The starting design is a 90-residue minibinder that lays two helices across its target, membrane-bound hydrogenase subunit beta from Pyrococcus furiosus.

Target sequence: SKAEMVANKIKERFPNAEVVVKTNKWGRERVWVRISREEYKELMKFIRELDPEAHYSIGIEQDWGDELGFLNHILLFYDEPPGVSLLIDVHAPKDNPVLPDTSDIFPISLQFEREGMEMVGLDFEGAPDKRRLFLPDDFPEGIYPLRTDEKGVPEEMVKNAGHPYLLRREKK

Starting binder: SRFRFSPKAWRYIVVVMQMLRSLQKELRDADDPEDVIRKYKAARGIYLEILLGGLSDEEIRQKVKEIIEKAFADDPKREEFEKKLKEVSQ

Backbone model:
Amino acid sequence: SKAEMVANKIKERFPNAEVVVKTNKWGRERVWVRISREEYKELMKFIRELDPEAHYSIGIEQDWGDELGFLNHILLFYDEPPGVSLLIDVHAPKDNPVLPDTSDIFPISLQFEREGMEMVGLDFEGAPDKRRLFLPDDFPEGIYPLRTDEKGVPEEMVKNAGHPYLLRREKK
Amino acid sequence: SRFRFSPKAWRYIVVVMQMLRSLQKELRDADDPEDVIRKYKAARGIYLEILLGGLSDEEIRQKVKEIIEKAFADDPKREEFEKKLKEVSQ
């Protein structure tokens, strides 16, 4: 299948990557790849080489507990059905939450990188624009709404009328 | 220059953040991640509509209900989020 061909090409080029072909309940195949942050940008370049028309669907920030993640959903060979759904999972440690920017390869990814920076505290090194996309300018620094640790939104902030910067001021 | 949202609107926005986080967690072990991604895109899109501004507090509340209906229709957490929305609507 095309999914198996894509998986095999990725395994050959990136032998340390974890590559799995999975099937959903409707019988559609997809390729899932776990890649180190050190190889992540080269993998994204390789994907663009495989399909110059690859479509970047979405990037999703994640909190894994010990690490932060960024999951890229990319659609390959869209103009020659059936296409291939590709999921690229890259992680960074919370004490050094740096990932390379890939918006020079997939320009649409920049908005999702900005979201990841503000929502979980990832840092996309090289991103040409690191401004907040979602959170207002007065949202407290150091609170990351999609985190599950102490840097997430405290329950008392939800109960206290949802004014996030008041919690920061009170703790001073 | 001013707060973009009223305190009540912010309470609604926090519920949306909780819903996005719930979908993020579901995605980790999903057998069908494309379905979860579809739900996440729908919720994120509505959240972006809220952030663009121009909605009343009541209109924001209705957008939160829309997220519940689109992303959590058959989800066991639907009732939890409906309860949270009711609690913050006080």

The binder's first helix runs from the target loops around Pro145 and Leu146 to the strand carrying Ile60. Its second helix returns past target Arg30, Ser57 and Glu115 to Phe134. Every structure and binding effect described here is computed, with none measured. Each round edits the parent, meaning the best binder so far.

## Round 1: Positions 24 and 33

Q: What does Q24L+P33L do?

A: Predicted binding is reduced. In helix 1, binder Leu24 rests against target Ile60 and Leu146, while in helix 2 Leu33 trades target Arg30 for Trp32. Binder Arg21 also loses its hold on target Leu146 and Arg147, which may outweigh the new hydrophobic contacts.

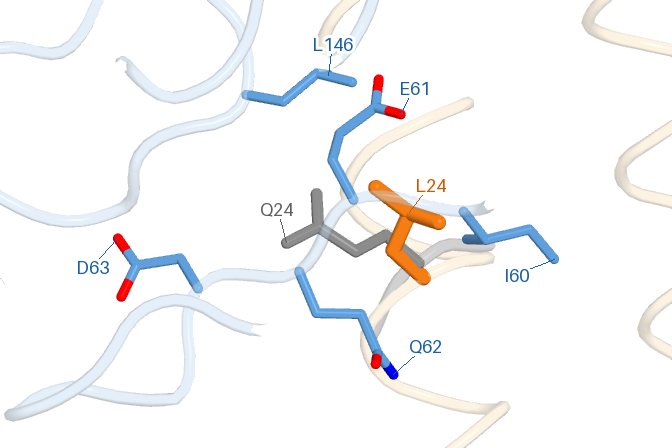
Q24L beside target Ile60, Glu61 and Leu146, with the old side chain gray, the new one orange and target residues blue. Only one of the repeated predictions is pictured each time, with dashes for its possible hydrogen bonds; the text follows the consensus of the predictions, so the two can differ.

## Round 2: Positions 3, 32 and 47

Q: How does F3Y+D32Y+Y47N fare?

A: It leaves predicted binding unchanged. Binder Tyr3 gains a backbone hydrogen bond to target Asp138, Tyr32 reaches target Lys25, and Asn47 stays against target Phe134. Hydrogen bonds lost from binder Arg21 and Tyr40 may offset the gains.

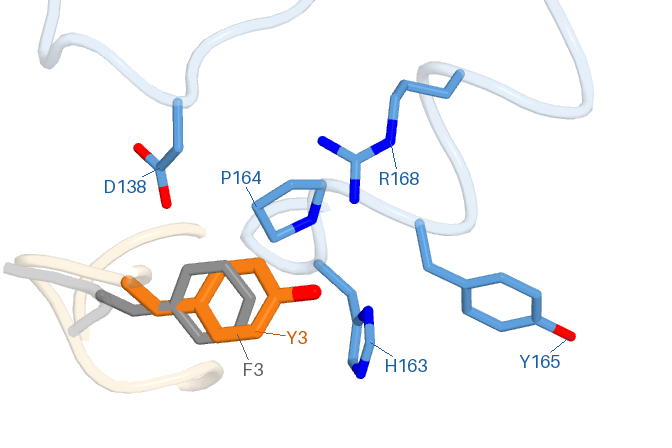
F3Y near target Asp138, Pro164 and Tyr165.

## Round 3: Positions 3 and 18

Q: What comes of adding charges with F3R+Q18E?

A: Predicted binding is unchanged. Binder Arg3 gives up phenylalanine's packing against target Asp138, His163 and Tyr165, which suggests that the ring is dispensable. Binder position 18 hardly meets the target before or after.

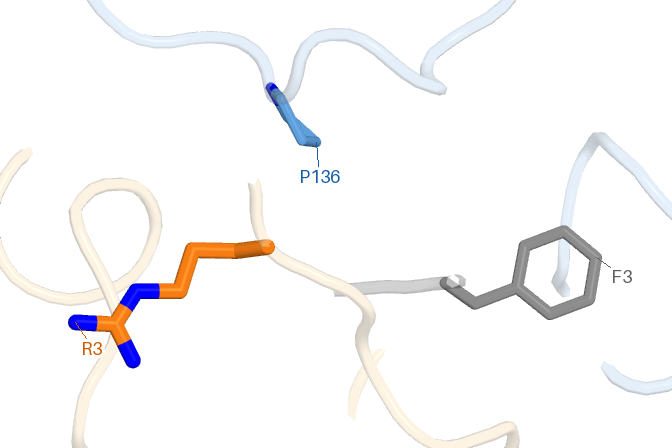
F3R near target Pro136, with the old binder laid onto the new pose.

## Round 4: Positions 7, 30 and 31

Q: What is the effect of P7S+A30S+D31I?

A: The edits reduce predicted binding. Binder Ser7 meets target Pro164. In the loop between the binder's helices, Ser30 has no lasting contact and Ile31 keeps the backbone hydrogen bond to target Arg30. These contacts explain little, though binder Arg21 again lets go of target Leu146 and Arg147.

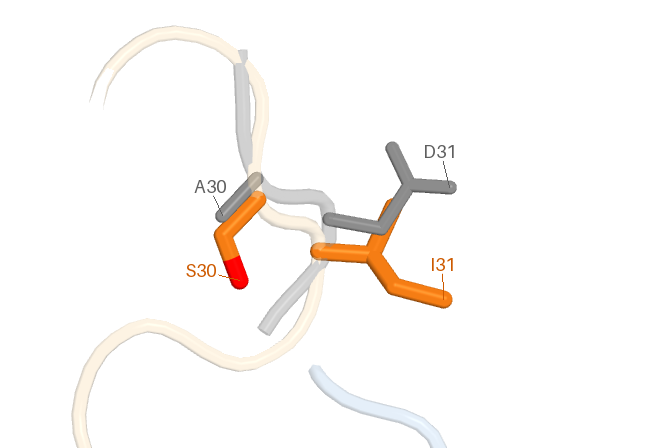
A30S+D31I, with no target residue close enough to draw.

## Round 5: Position 33

Q: What happens when P33W puts a large ring at the start of helix 2?

A: Predicted binding is essentially unchanged. Binder Trp33 leaves target Leu87 and spreads over target Lys22, Asn24 and Arg28 through Arg30. The binder shifts and its Leu27 comes off target Ileu60's hydrophobic patch, so new contacts seem only to replace old ones.

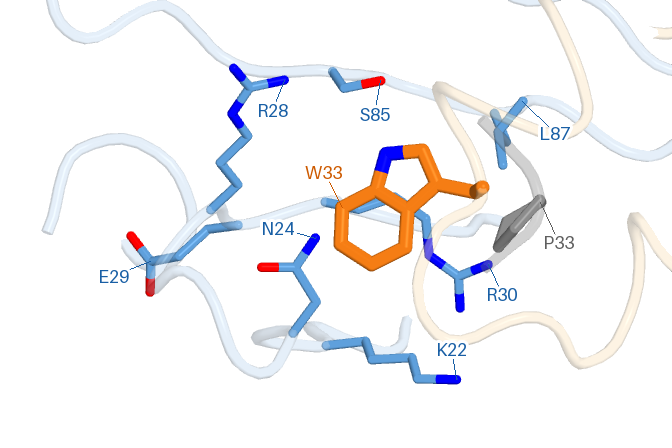
P33W among target Lys22, Asn24, Arg30 and Leu87.

## Round 6: Positions 2, 4 and 28

Q: How does R2K+R4K+R28K compare with the parent?

A: Predicted binding is improved, and this becomes the parent. Like the arginine before it, binder Lys28 hydrogen-bonds to the backbone of target Asp63 and lies against Trp64. Binder Lys2 and Lys4 have little or no contact. The benefit may be indirect, since binder Leu20 now meets target Leu146 and binder Asp32 forms a salt bridge with target Arg30.

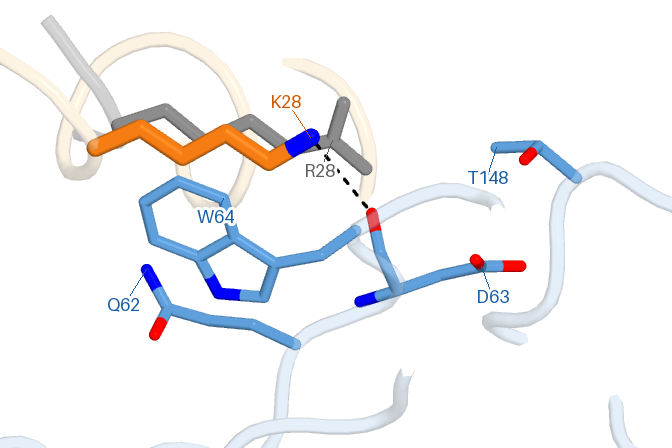
R28K beside target Asp63 and Trp64.

## Round 7: Position 41

Q: What follows when K41M removes a charge from helix 2?

A: Predicted binding is reduced. Binder Met41 still rests on target Ile58, but lacks the amino group that hydrogen-bonds to target Ser57. That bond probably matters, although salt bridges to target Arg30 and Glu155 also disappear elsewhere.

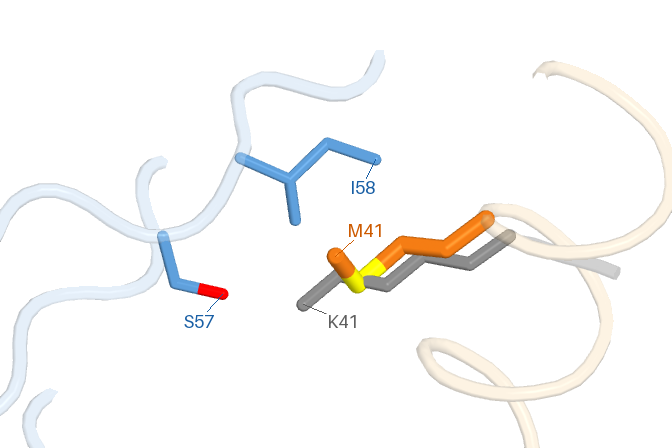
K41M beside target Ser57 and Ile58.

## Round 8: Positions 17, 25 and 48

Q: Where does M17W+K25D+L48K lead?

A: It improves predicted binding, and all three edits carry forward. In helix 1, binder Trp17 keeps methionine's contacts with target Pro145 and Leu146 and adds Phe139 and Val153. Binder Asp25 and Lys48 make no lasting contact, so fuller occupation of this hydrophobic pocket is a plausible cause, though it is not tested alone.

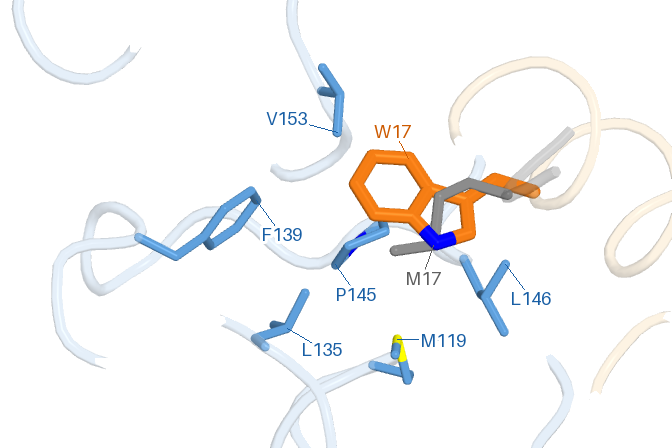
M17W among target Phe139, Pro145, Leu146 and Val153.

## Round 9: Positions 10, 17 and 24

Q: What does W10M+W17I+Q24H do along helix 1?

A: Predicted binding is reduced. Binder Ile17 only grazes the pocket, Met10 leaves target Phe139 and Tyr165 for Val158 and Leu166, and the pose moves. Binder His24 preserves the hydrogen bonds to target Glu61 and Gln62, so lost aromatic packing is the likelier explanation.

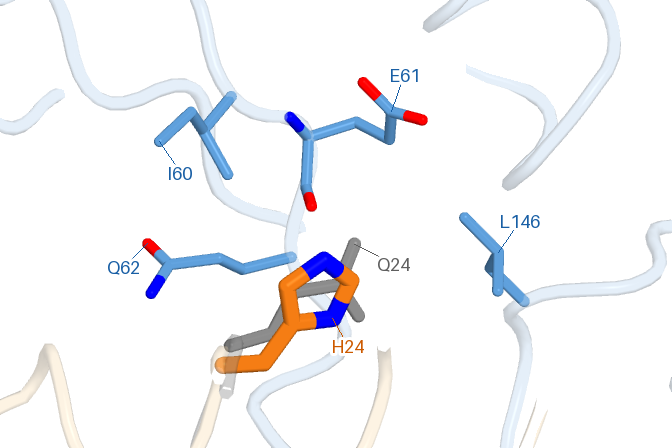
Q24H near target Glu61, Gln62 and Leu146.

## Round 10: Positions 5, 17 and 34

Q: How does F5Y+W17V+E34N turn out?

A: The result is reduced predicted binding. Binder Tyr5 loses target Pro136, and the short Val17 scarcely reaches target Pro145 and Leu146. Binder Asn34 hydrogen-bonds to target His73 and Ser85 but, being neutral, cannot keep the salt bridge to Arg30. Any of these losses could contribute.

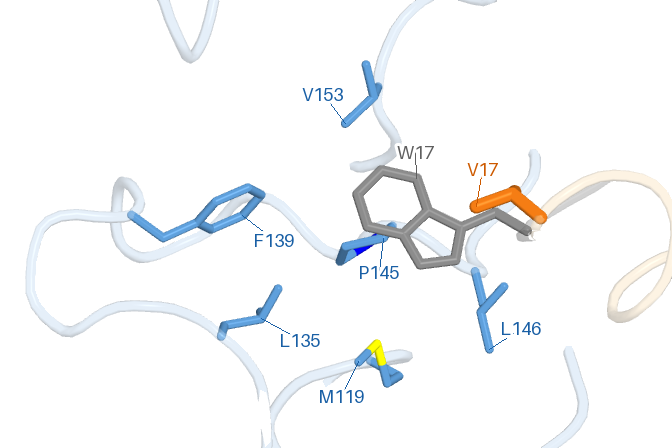
W17V with target Phe139, Pro145, Leu146 and Val153.

## Round 11: Positions 31 and 47

Q: What does D31E+Y47F bring?

A: Predicted binding stays unchanged. Binder position 31 remains at the fringe of the interface. Binder Phe47 loses target Met119 but keeps Phe134, suggesting that the tyrosine hydroxyl adds little.

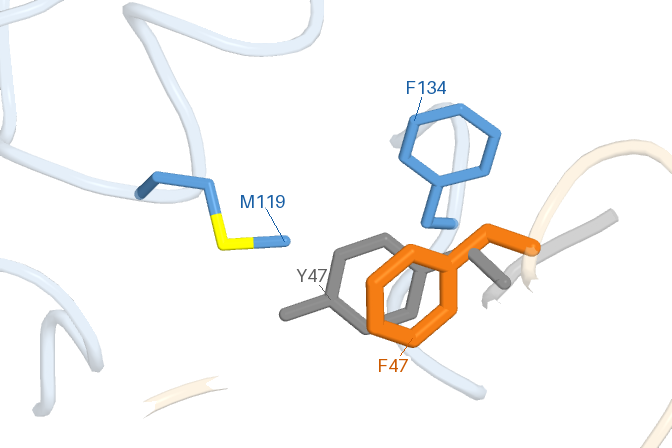
Y47F near target Met119 and Phe134.

## Round 12: Positions 3, 28 and 30

Q: What is the outcome of F3V+K28Y+A30W?

A: Predicted binding is reduced. Binder Tyr28 hydrogen-bonds to target Gln62, Trp64 and Asp89, and binder Trp30 settles against target Val20, Lys22 and Trp32. However, the bond to the target's Asp63 backbone goes, binder Val3 makes little contact, and binder Trp17 leaves target Leu146. The added rings may gain their contacts at the expense of the existing fit.

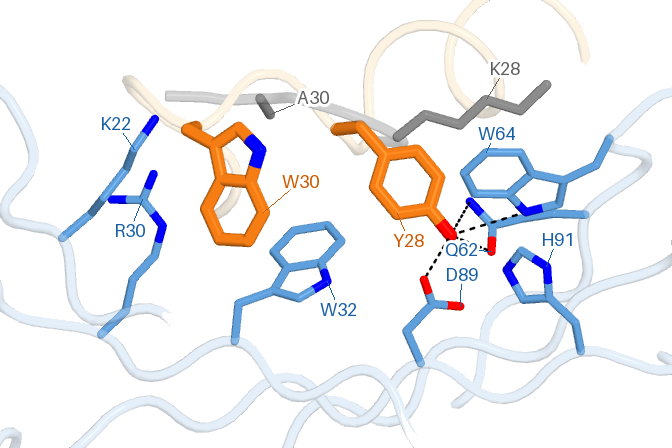
K28Y+A30W among target Lys22, Trp32, Gln62, Trp64 and Asp89.

## Round 13: Positions 21, 33 and 44

Q: How does the design respond to R21L+P33I+R44Y?

A: Predicted binding is probably reduced. Binder Tyr44 hydrogen-bonds to target Glu61 and Glu115 but forfeits the salt bridge to the latter. Binder Leu21 cannot keep arginine's bond to the target's Pro145 backbone, binder Ile33 loses target Trp32, and the pose shifts. The arginines may suit these polar partners better.

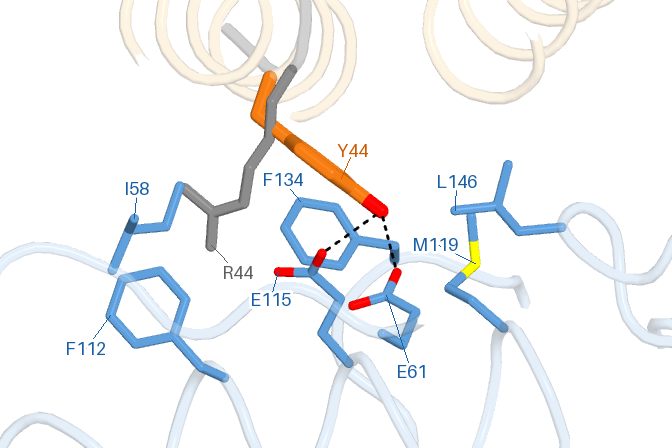
R44Y near target Glu61, Glu115 and Phe134.

## Round 14: Positions 10 and 40

Q: What happens when W10I+Y40N removes two aromatic side chains?

A: Predicted binding is unchanged. As the binder repositions, its Ile10 exchanges target Phe139 and Tyr165 for Ala161, and its Asn40 keeps target Ile60 but not Ile58. Neither ring appears essential.

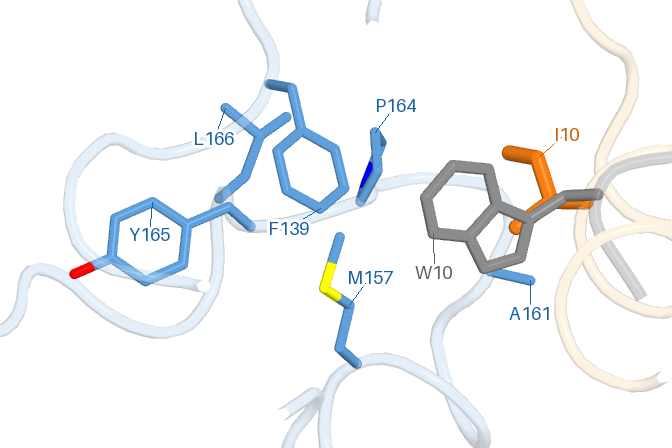
W10I with target Phe139, Ala161 and Tyr165.

## Round 15: Position 17

Q: What does W17F do on its own?

A: Predicted binding is improved, giving a new parent. Binder Phe17 keeps target Pro145 and Leu146, and meets Met119 in place of Phe139 and Val153. Nearby, binder Gln24 gains packing with target Ile60 and a hydrogen bond to Glu61. The smaller ring may fill the pocket while letting the helix seat better.

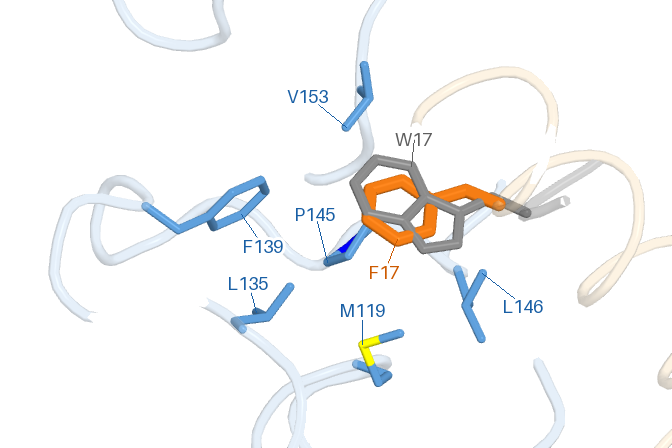
W17F among target Met119, Pro145 and Leu146.

## Round 16: Positions 32 and 41

Q: How do the two tyrosines of D32Y+K41Y fare?

A: They leave predicted binding unchanged. Binder Tyr32 engages target Trp26 and Arg28. Binder Tyr41 lies against target Ile58 and Phe112 and hydrogen-bonds to the Ser57 backbone. Unlike methionine, it retains a polar link there, which may be why it is tolerated.

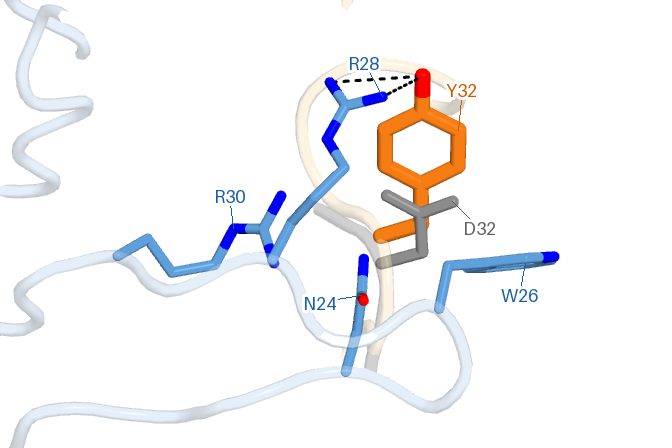
D32Y beside target Trp26 and Arg28.

## Round 17: Positions 3 and 11

Q: What results from F3R+R11G?

A: Predicted binding is improved, and both edits are kept. Binder Arg3 loses target Tyr165 and Gly11 merely brushes target Ala161, which does not explain the gain. Farther off, binder Arg44 adds a hydrogen bond to target Gln111. F3R also appears in the neutral round 3, so its companion edit or the different parent may matter.

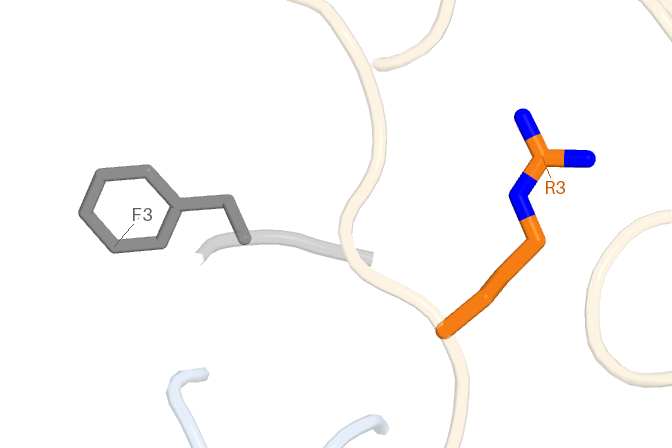
F3R with the old binder laid onto the new pose and no target residue close enough to draw.

## Round 18: Positions 7, 24 and 34

Q: What is the effect of P7Y+Q24M+E34W?

A: Predicted binding is reduced. All three new side chains add packing, with binder Tyr7 meeting target Ala161 and His163. But binder Met24 loses the hydrogen bonds to target Glu61 and Gln62, and binder Trp34 loses the salt bridge to target Arg30. Extra bulk seems a poor substitute for these polar pairings.

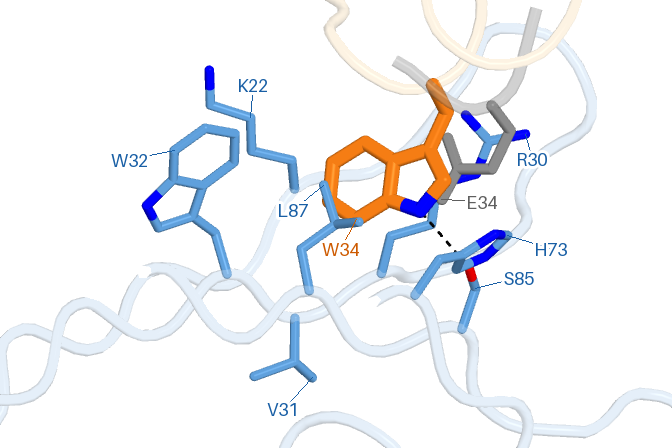
E34W among target Arg30, His73, Ser85 and Leu87.

## What this target wants

The best design comes from round 17, and its predicted binding is greatly improved over the start, with a confidently modelled interface. It carries R2K+F3R+R4K+R11G+M17F+K25D+R28K+L48K.

Final binder: SKRKFSPKAWGYIVVVFQMLRSLQDELKDADDPEDVIRKYKAARGIYKEILLGGLSDEEIRQKVKEIIEKAFADDPKREEFEKKLKEVSQ

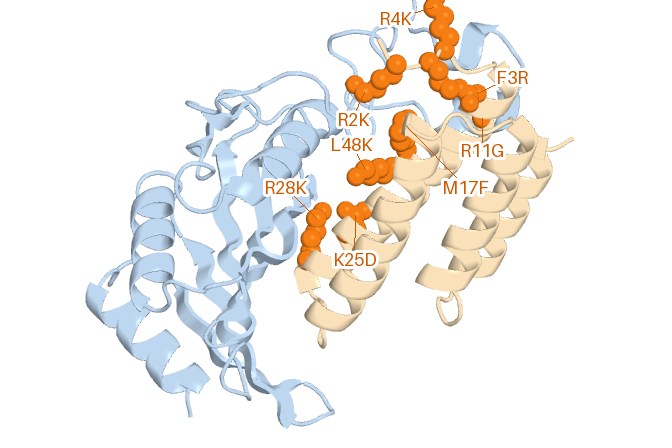
The final complex, with the target pale blue, the binder pale orange and side chains that differ from the start as orange spheres.

The predictions favor an aromatic side chain at binder position 17, with phenylalanine ahead of tryptophan. In the final model it sits among target Met119, Leu135, Phe139, Pro145, Leu146 and Val153. Further hydrophobic contact comes from binder Leu20 on target Leu146, Leu27 on target Ile60, and Tyr47, Leu51 and Leu52 around target Phe134.

Around this packing, the predictions favor matched polar groups. Binder position 41 appears to need a hydrogen bond to target Ser57. Less directly, combined edits support binder Gln24 for target Glu61 and Gln62, Lys28 for the target's Asp63 backbone, and Glu34 for target Arg30. More tentatively, they support binder Arg21 for the target's loop backbone and Arg44 for target Glu115.

Binder positions 3, 10, 32, 40 and 47 seem more forgiving. The predictions argue against short, branched side chains at position 17, and against giving up a hydrogen bond or salt bridge at the polar sites merely to touch more of the target.